Side-chain swaps in a nanobody against a bacterial HIT domain-containing protein

The target is a bacterial HIT domain-containing protein: MGSVFYEKEKIAENEYSFAVYDKYPVTEGHTLVVPKQEIADLFALSLEEYLACFKLVKQVRKILIDVYQPQGFNIGVNNSPVAGQTIPHAHIHIIPRYEGDVENPRGGIRNIIPGKGDY

The starting binder is a nanobody, numbered sequentially along its chain: QVQLQESGGGLVQAGGSLRLSCVASGRIDDFDPMVWFRQAPGKERKFVAAITSVRTNYAESVKGRFTISRDNAKNTVHLQMNSLKPEDTAVYYCHSFDRLIYEAYWGKGTQVTVSS

The two are predicted to dock like this:
């Protein structure tokens, strides 16, 4: 029995990784890059697998630009339960950003800790 | 559940035209965007054109020659390809996103061959 990610239609793929749209998108086009090996810790992948994931991130970004024309991205990983990982299969979030999608985008990723996005 | 079926491919001489169609089963208003990609032998699948309810976008290599359009009554997206060049030779794939279940779908592809 594999993770739920294996059941989704892939939008891109390489030897060691695949990309699927997120079931609960933060923005239109929110995509996950997932290693084919079902392992919770992204950093337990071999170097070859790790590099394949980030090559696919670059490819998916290009696809998302062509299809959705976002003006920016937030890219990140919830690695381990303390960082909010709920599915024990590593995945890299690619979240397209559009002008006006929030009133003040300053802080970006810092906002994962409430109040820490103000600087 | 979305099923996509492409048609309209074939062999054409350079400078000629073809019109591709992609028929989607399901509610067309939930499919945003609808997209054409193409893949030449041994190469990566590349973006050609996309249409949403509010805009269209084209790869630079096809701007001015290709036109994407949508017929919501028939659940169909079209790709009008004019002034075809040998480098347009590829399998053309329709791609869509089902907003109800957040799933992507690909058609099986239609071959376009442009001879010199």
């Amino acid at each position: 029995m594999g993770s739920v990610f294996y059941e989704k239609e892939k939008i891109a793929e390489n030897e060691y990784s695949f990309a699927v749209y997120d079931k609960y998108p933060v923005t239109e086009g929110h995509t996950l890059v997932v290693p084919k090996q079902e392992i919770a810790d992204l950093f337990a992948l071999s170097l070859e697998e790790y590099l394949a994931c980030f090559k696919l991130v670059k490819q998916v970004r290009k696809i998302l630009i062509d299809v959705y024309q976002p003006q920016g991205f937030n890219i990140g990983v919830n690695n381990s339960p303390v960082a909010g990982q709920t599915i024990p299969h590593a995945h890299i979030h690619i979240i397209p950003r559009y002008e006006g999608d929030v009133e003040n985008p300053r802080g970006g990723i810092r906002n994962i800790i409430p109040g820490k996005g103000d600087y | 559940q979305v099923q996509l079926q492409e048609s309209g491919g074939g062999l054409v001489q350079a400078g000629g035209s073809l019109r591709l169609s992609c028929v989607a089963s399901g509610r067309i208003d939930d499919f945003d965007p609808m997209v054409w990609f193409r893949q030449a032998p041994g190469k990566e699948r590349k973006f050609v054109a996309a249409i949403t309810s509010v805009r269209t976008n084209y790869a630079e290599s096809v701007k001015g020659r290709f036109t994407i359009s949508r017929d919501n009554a028939k659940n169909t997206v079209h790709l009008q390809m004019n002034s075809l060049k040998p480098e347009d030779t590829a399998v053309y794939y329709c791609h869509s996103f089902d907003r109800l279940i957040y799933e992507a779908y690909w058609g099986k592809g239609t071959q376009v061959t442009v001879s010199s």

All structures and changes in binding described here are computed predictions, not laboratory measurements.

With A50->I in the binder's CDR2, predicted binding weakens sharply. A50 only grazes D66 and V67 on a target helix, and with isoleucine there the nanobody cannot be placed on the target with confidence. A branched side chain may need more room than this spot offers.

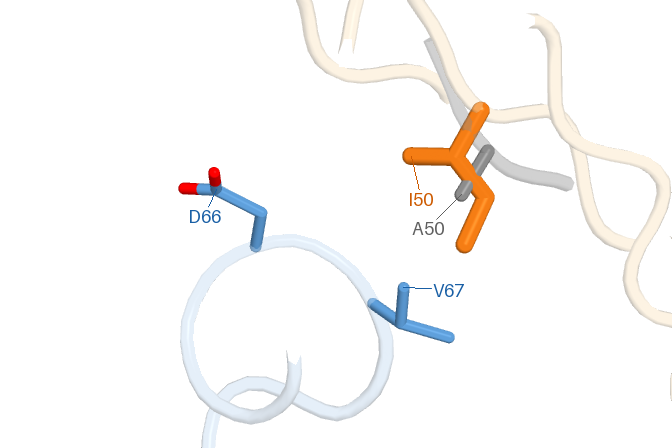
The binder's A50->I swap, with the old side chain in gray, the new one in orange, and target residues D66 and V67 in blue. These views use one predicted model apiece and draw its polar contacts as dashes; the description keeps to bonds found in a majority of the models.

What is modeled next is P33->G in CDR1, and it appears to impair binding severely. The proline ring rests against the target's V67 and Y68, whereas the glycine variant finds no reliable position. Glycine removes nonpolar surface and loosens the backbone, and either could account for the loss.

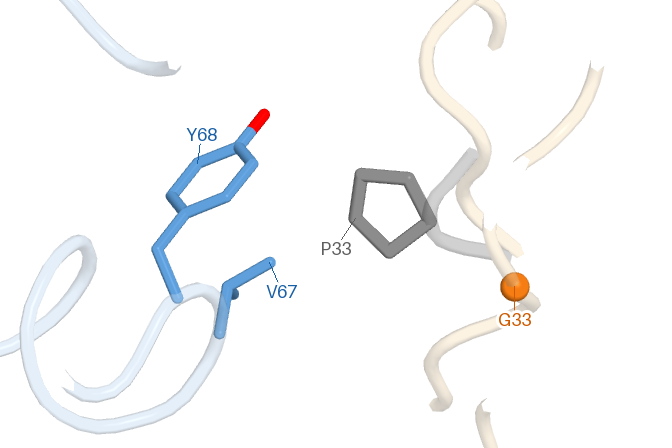
The P33->G swap beside target residues V67 and Y68.

The P33->Y variant's predicted affinity sinks far below that of the starting design, still the best design so far. No dependable complex emerges to show what tyrosine touches. Since both a smaller and a larger residue fail, proline's particular shape probably suits the target's V67 and Y68.

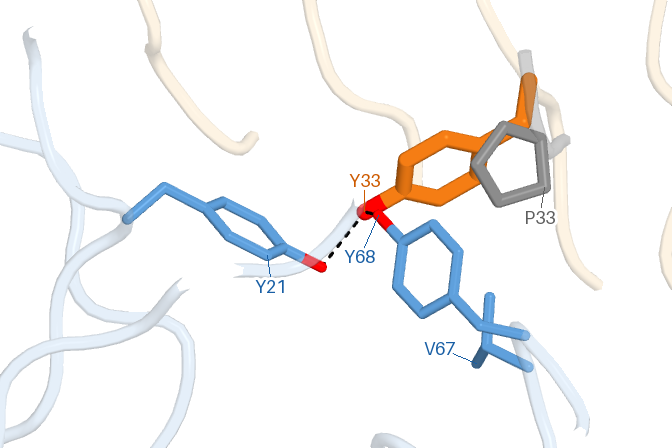
The P33->Y swap with target residues Y21, V67 and Y68.

With A50->F, modeled binding falls steeply. Alanine's light touch on the target's D66 and V67 gives way to an uncertain placement of the whole binder. Phenylalanine and isoleucine differ in shape but both add bulk, which strengthens the inference that space here is tight.

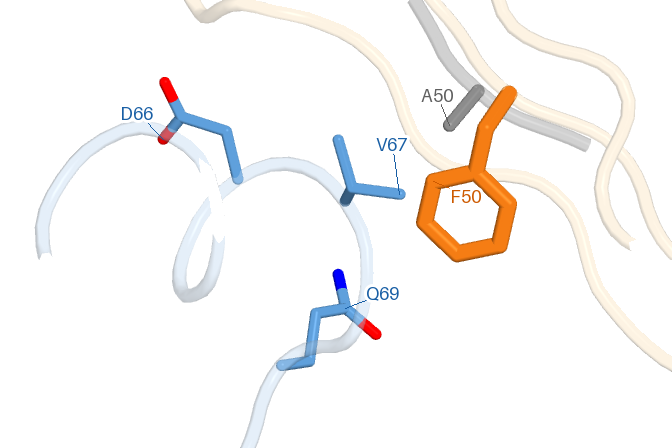
The A50->F swap with target residues D66, V67 and Q69.

The swap modeled in this case is T56->I in CDR2, and it appears to leave binding unaffected. Both side chains merely brush the target's Q69, so their polarity seems to matter little. The binder's neighboring R55 now leans on Q69, without evident benefit, and the swap is not kept.

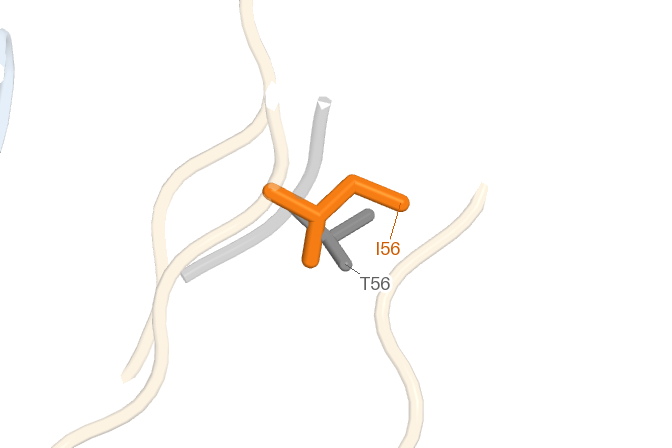
The T56->I swap, with no target residue near enough to draw.

The T52->K variant's predicted affinity rises above that of the starting design. T52, in CDR2, has no lasting contact with the target. Lysine forms a salt bridge with the target's E28 and lies against its Y68, while the binder's R99 gives up its own bridge to E28. The exchange plausibly pays because lysine offers both a charged tip for the acid and a hydrocarbon stem for the ring. This becomes the best design so far.

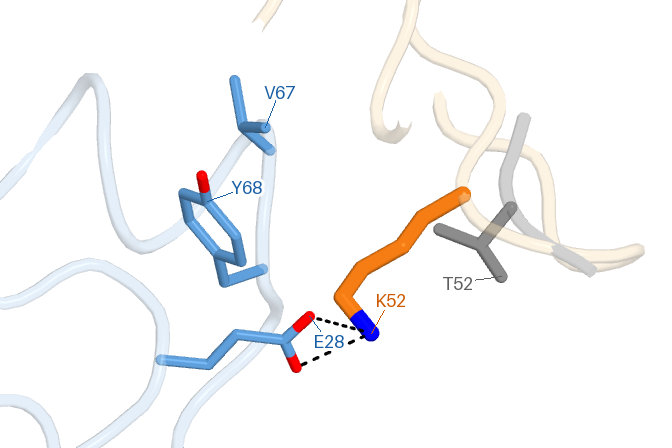
The T52->K swap with target residues E28, V67 and Y68.

With R55->P added to the K52 design, binding is predicted to weaken greatly. R55 only skims the target's Y68 and Q69, so its contacts hardly explain why the variant has no convincing bound arrangement. Proline restricts the backbone and may distort CDR2.

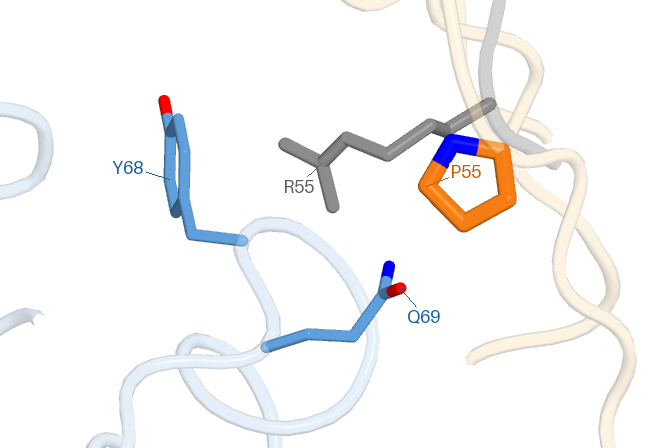
The R55->P swap beside target residues Y68 and Q69.

Here the modeled swap is E103->L in CDR3, and it appears to impair binding. Glutamate makes a salt bridge with the target's K8, while uncharged leucine makes only glancing contact with that lysine. The lost charge pair is the likely cost, and E103 stays.

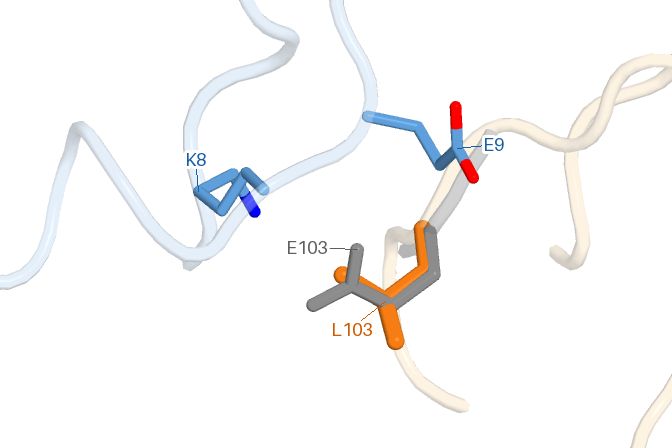
The E103->L swap beside target residues K8 and E9.

The variant combining P33->M and A50->W has an expected affinity far below that of the best design so far. Both original residues face the target helix around V67, and no trustworthy complex is obtained once they are replaced. The two effects cannot be separated, although the result agrees with the single swaps at these positions.

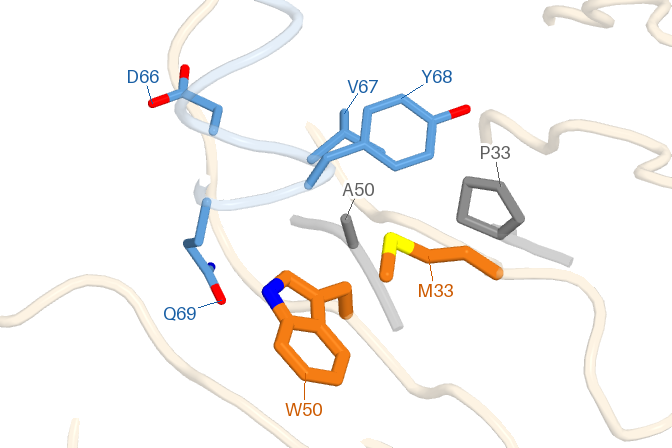
The P33->M and A50->W swaps with target residues D66, V67, Y68 and Q69.

With N57->Q in CDR2 and Y102->W in CDR3, computed binding drops heavily. N57 hydrogen-bonds to the backbone of the target's D66 and sits against its Q69, while Y102 rests on the target's P25. The variant's placement is too uncertain to assign new contacts. Glutamine may overshoot the hydrogen bond, or tryptophan may crowd the target loop, but neither swap can be blamed individually.

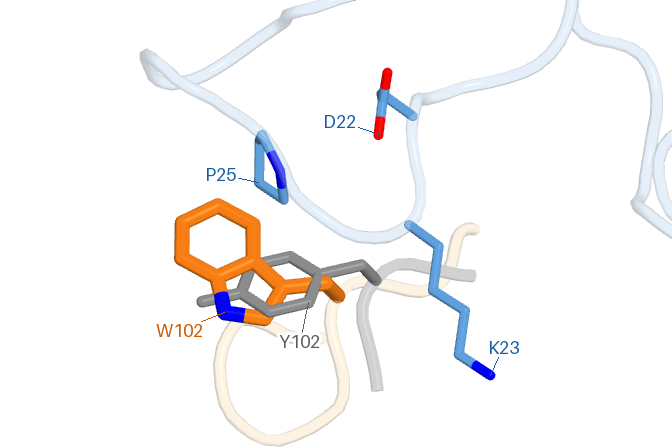
The Y102->W swap with target residues D22, K23 and P25.

What is modeled now is K52->L together with F97->G in CDR3, and the pair appears to impair binding. Leucine cannot keep the salt bridge to the target's E28 and only brushes its V67 and Y68. Glycine gives up phenylalanine's packing against the target's Y21. Either loss could be responsible, and neither swap is kept.

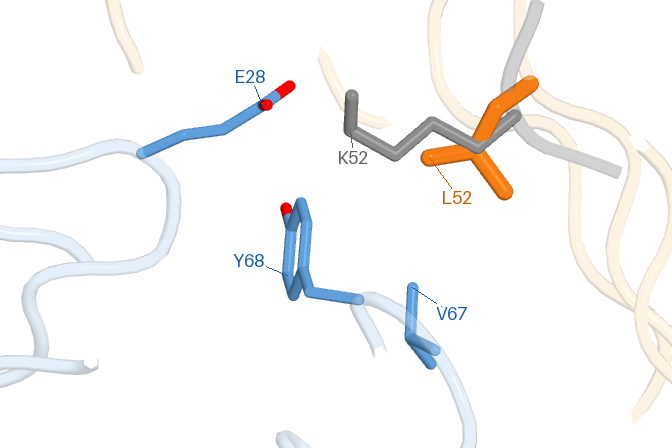
The K52->L swap with target residues E28, V67 and Y68.

For the variant with D30->S in CDR1 and I101->T in CDR3, predicted affinity climbs above that of the best design so far. Position 30 has no stable target contact before or after, and position 101 gains only a faint touch on the target's K23. The contacts do not explain the gain, and its source within the pair is unknown. Both swaps are carried forward alongside K52.

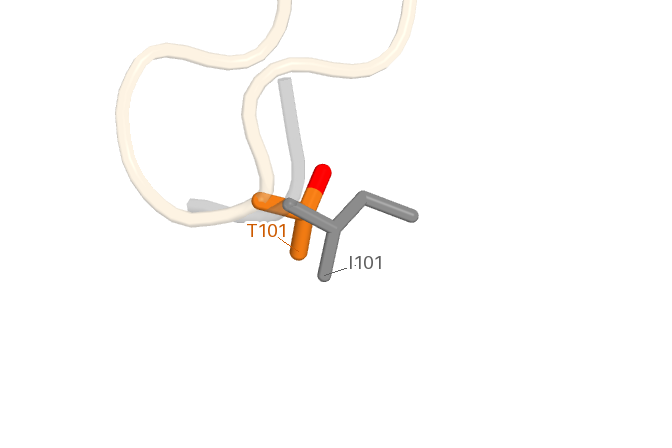
The I101->T swap, with no target residue close enough to show.

With F97->V, predicted binding improves. Valine preserves the packing against the target's Y21, and the binder's A104 gains contact with the target's E9. A compact hydrophobic residue may let CDR3 settle closer while still reaching the tyrosine, which glycine fails to do in the earlier pair. V97 joins the best design so far.

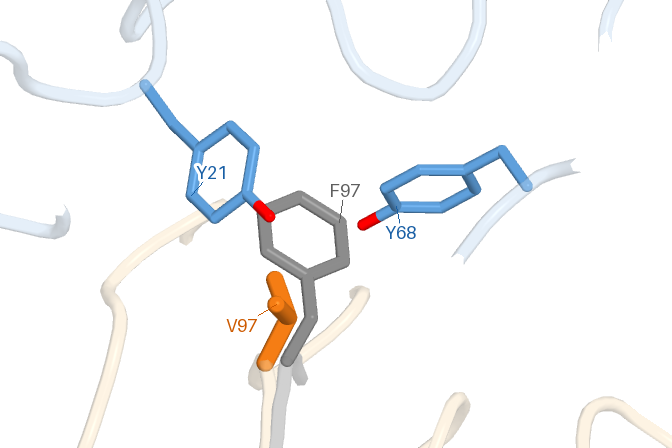
The F97->V swap beside target residues Y21 and Y68.

Modeled on this new background, Y102->S appears to leave binding much as it is. Tyrosine lies against the target's P25, whereas serine lightly touches target residues K8, Y21, D22, K23 and P25. The aromatic ring therefore seems dispensable, but serine brings no advantage and Y102 remains.

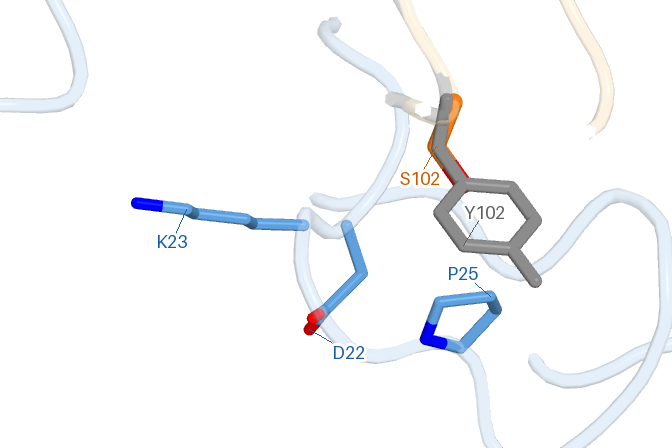
The Y102->S swap with target residues D22, K23 and P25.

The E103->D variant's computed affinity stays about level with that of the best design so far. Aspartate is one carbon shorter, yet still forms the salt bridge to the target's K8. Taken with the leucine result, this suggests that charge matters more than length here. The design retains E103.

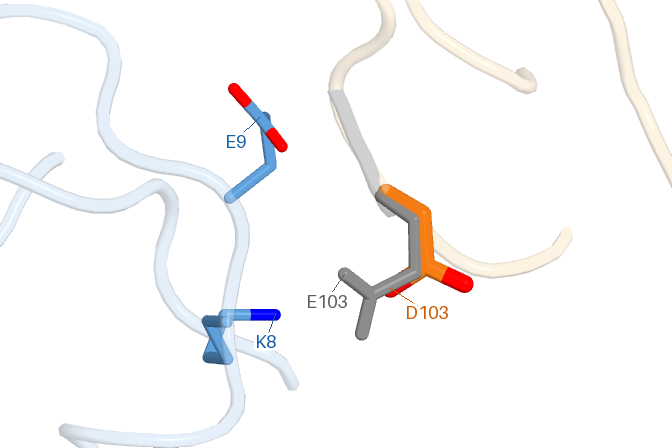
The E103->D swap beside target residues K8 and E9.

With K52->E, binding is expected to weaken. The salt bridge to the target's E28 and the packing against its Y68 disappear, and a negative charge now sits near E28. The binder's D32 is no longer close to that same acid, but any relief seems too small to compensate. The reversal supports the value of a positive charge at position 52, and lysine stays.

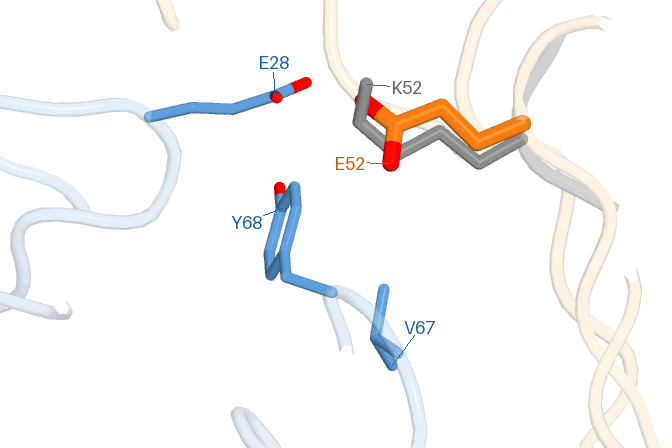
The K52->E swap with target residues E28, V67 and Y68.

The best design overall carries D30->S, T52->K, F97->V and I101->T. Its interface is modeled with confidence, and it is predicted to bind far better than the starting nanobody.

Its sequence is: QVQLQESGGGLVQAGGSLRLSCVASGRIDSFDPMVWFRQAPGKERKFVAAIKSVRTNYAESVKGRFTISRDNAKNTVHLQMNSLKPEDTAVYYCHSVDRLTYEAYWGKGTQVTVSS

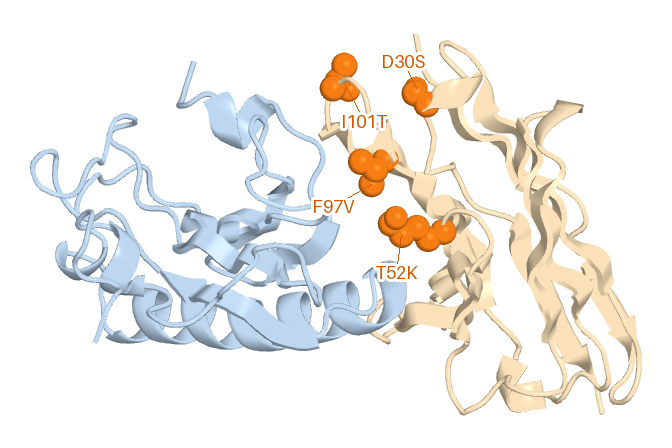
The whole final complex, with the target in pale blue, the binder in pale orange, and side chains that differ from the start as orange spheres.

Against this target, the predictions favor a close fit on the helix bearing D66, V67 and Y68. The binder covers it with P33, V35 and F47, and hydrogen-bonds to its backbone through N57. Proline is preferred at position 33, and a small residue, alanine, at position 50. Two charge pairs are also favored: a long, positive side chain at binder position 52 for the target's E28, and either acidic residue at position 103 for the target's K8.

At the target's Y21, a compact hydrophobic residue at binder position 97 is favored over phenylalanine. Nearby, the binder's A104 touches the target's Y21 and E9, and the binder's W106 rests on that E9 and hydrogen-bonds to the backbone of the target's K10. Like V35 and F47, these two binder residues are never swapped, so their importance is inferred from contacts alone. Binder positions 56 and 102 tolerate at least some change. What the predictions disfavor in the binder is bulk at 50, glycine or a large side chain at 33, proline at 55, a negative charge at 52, and loss of the acid at 103.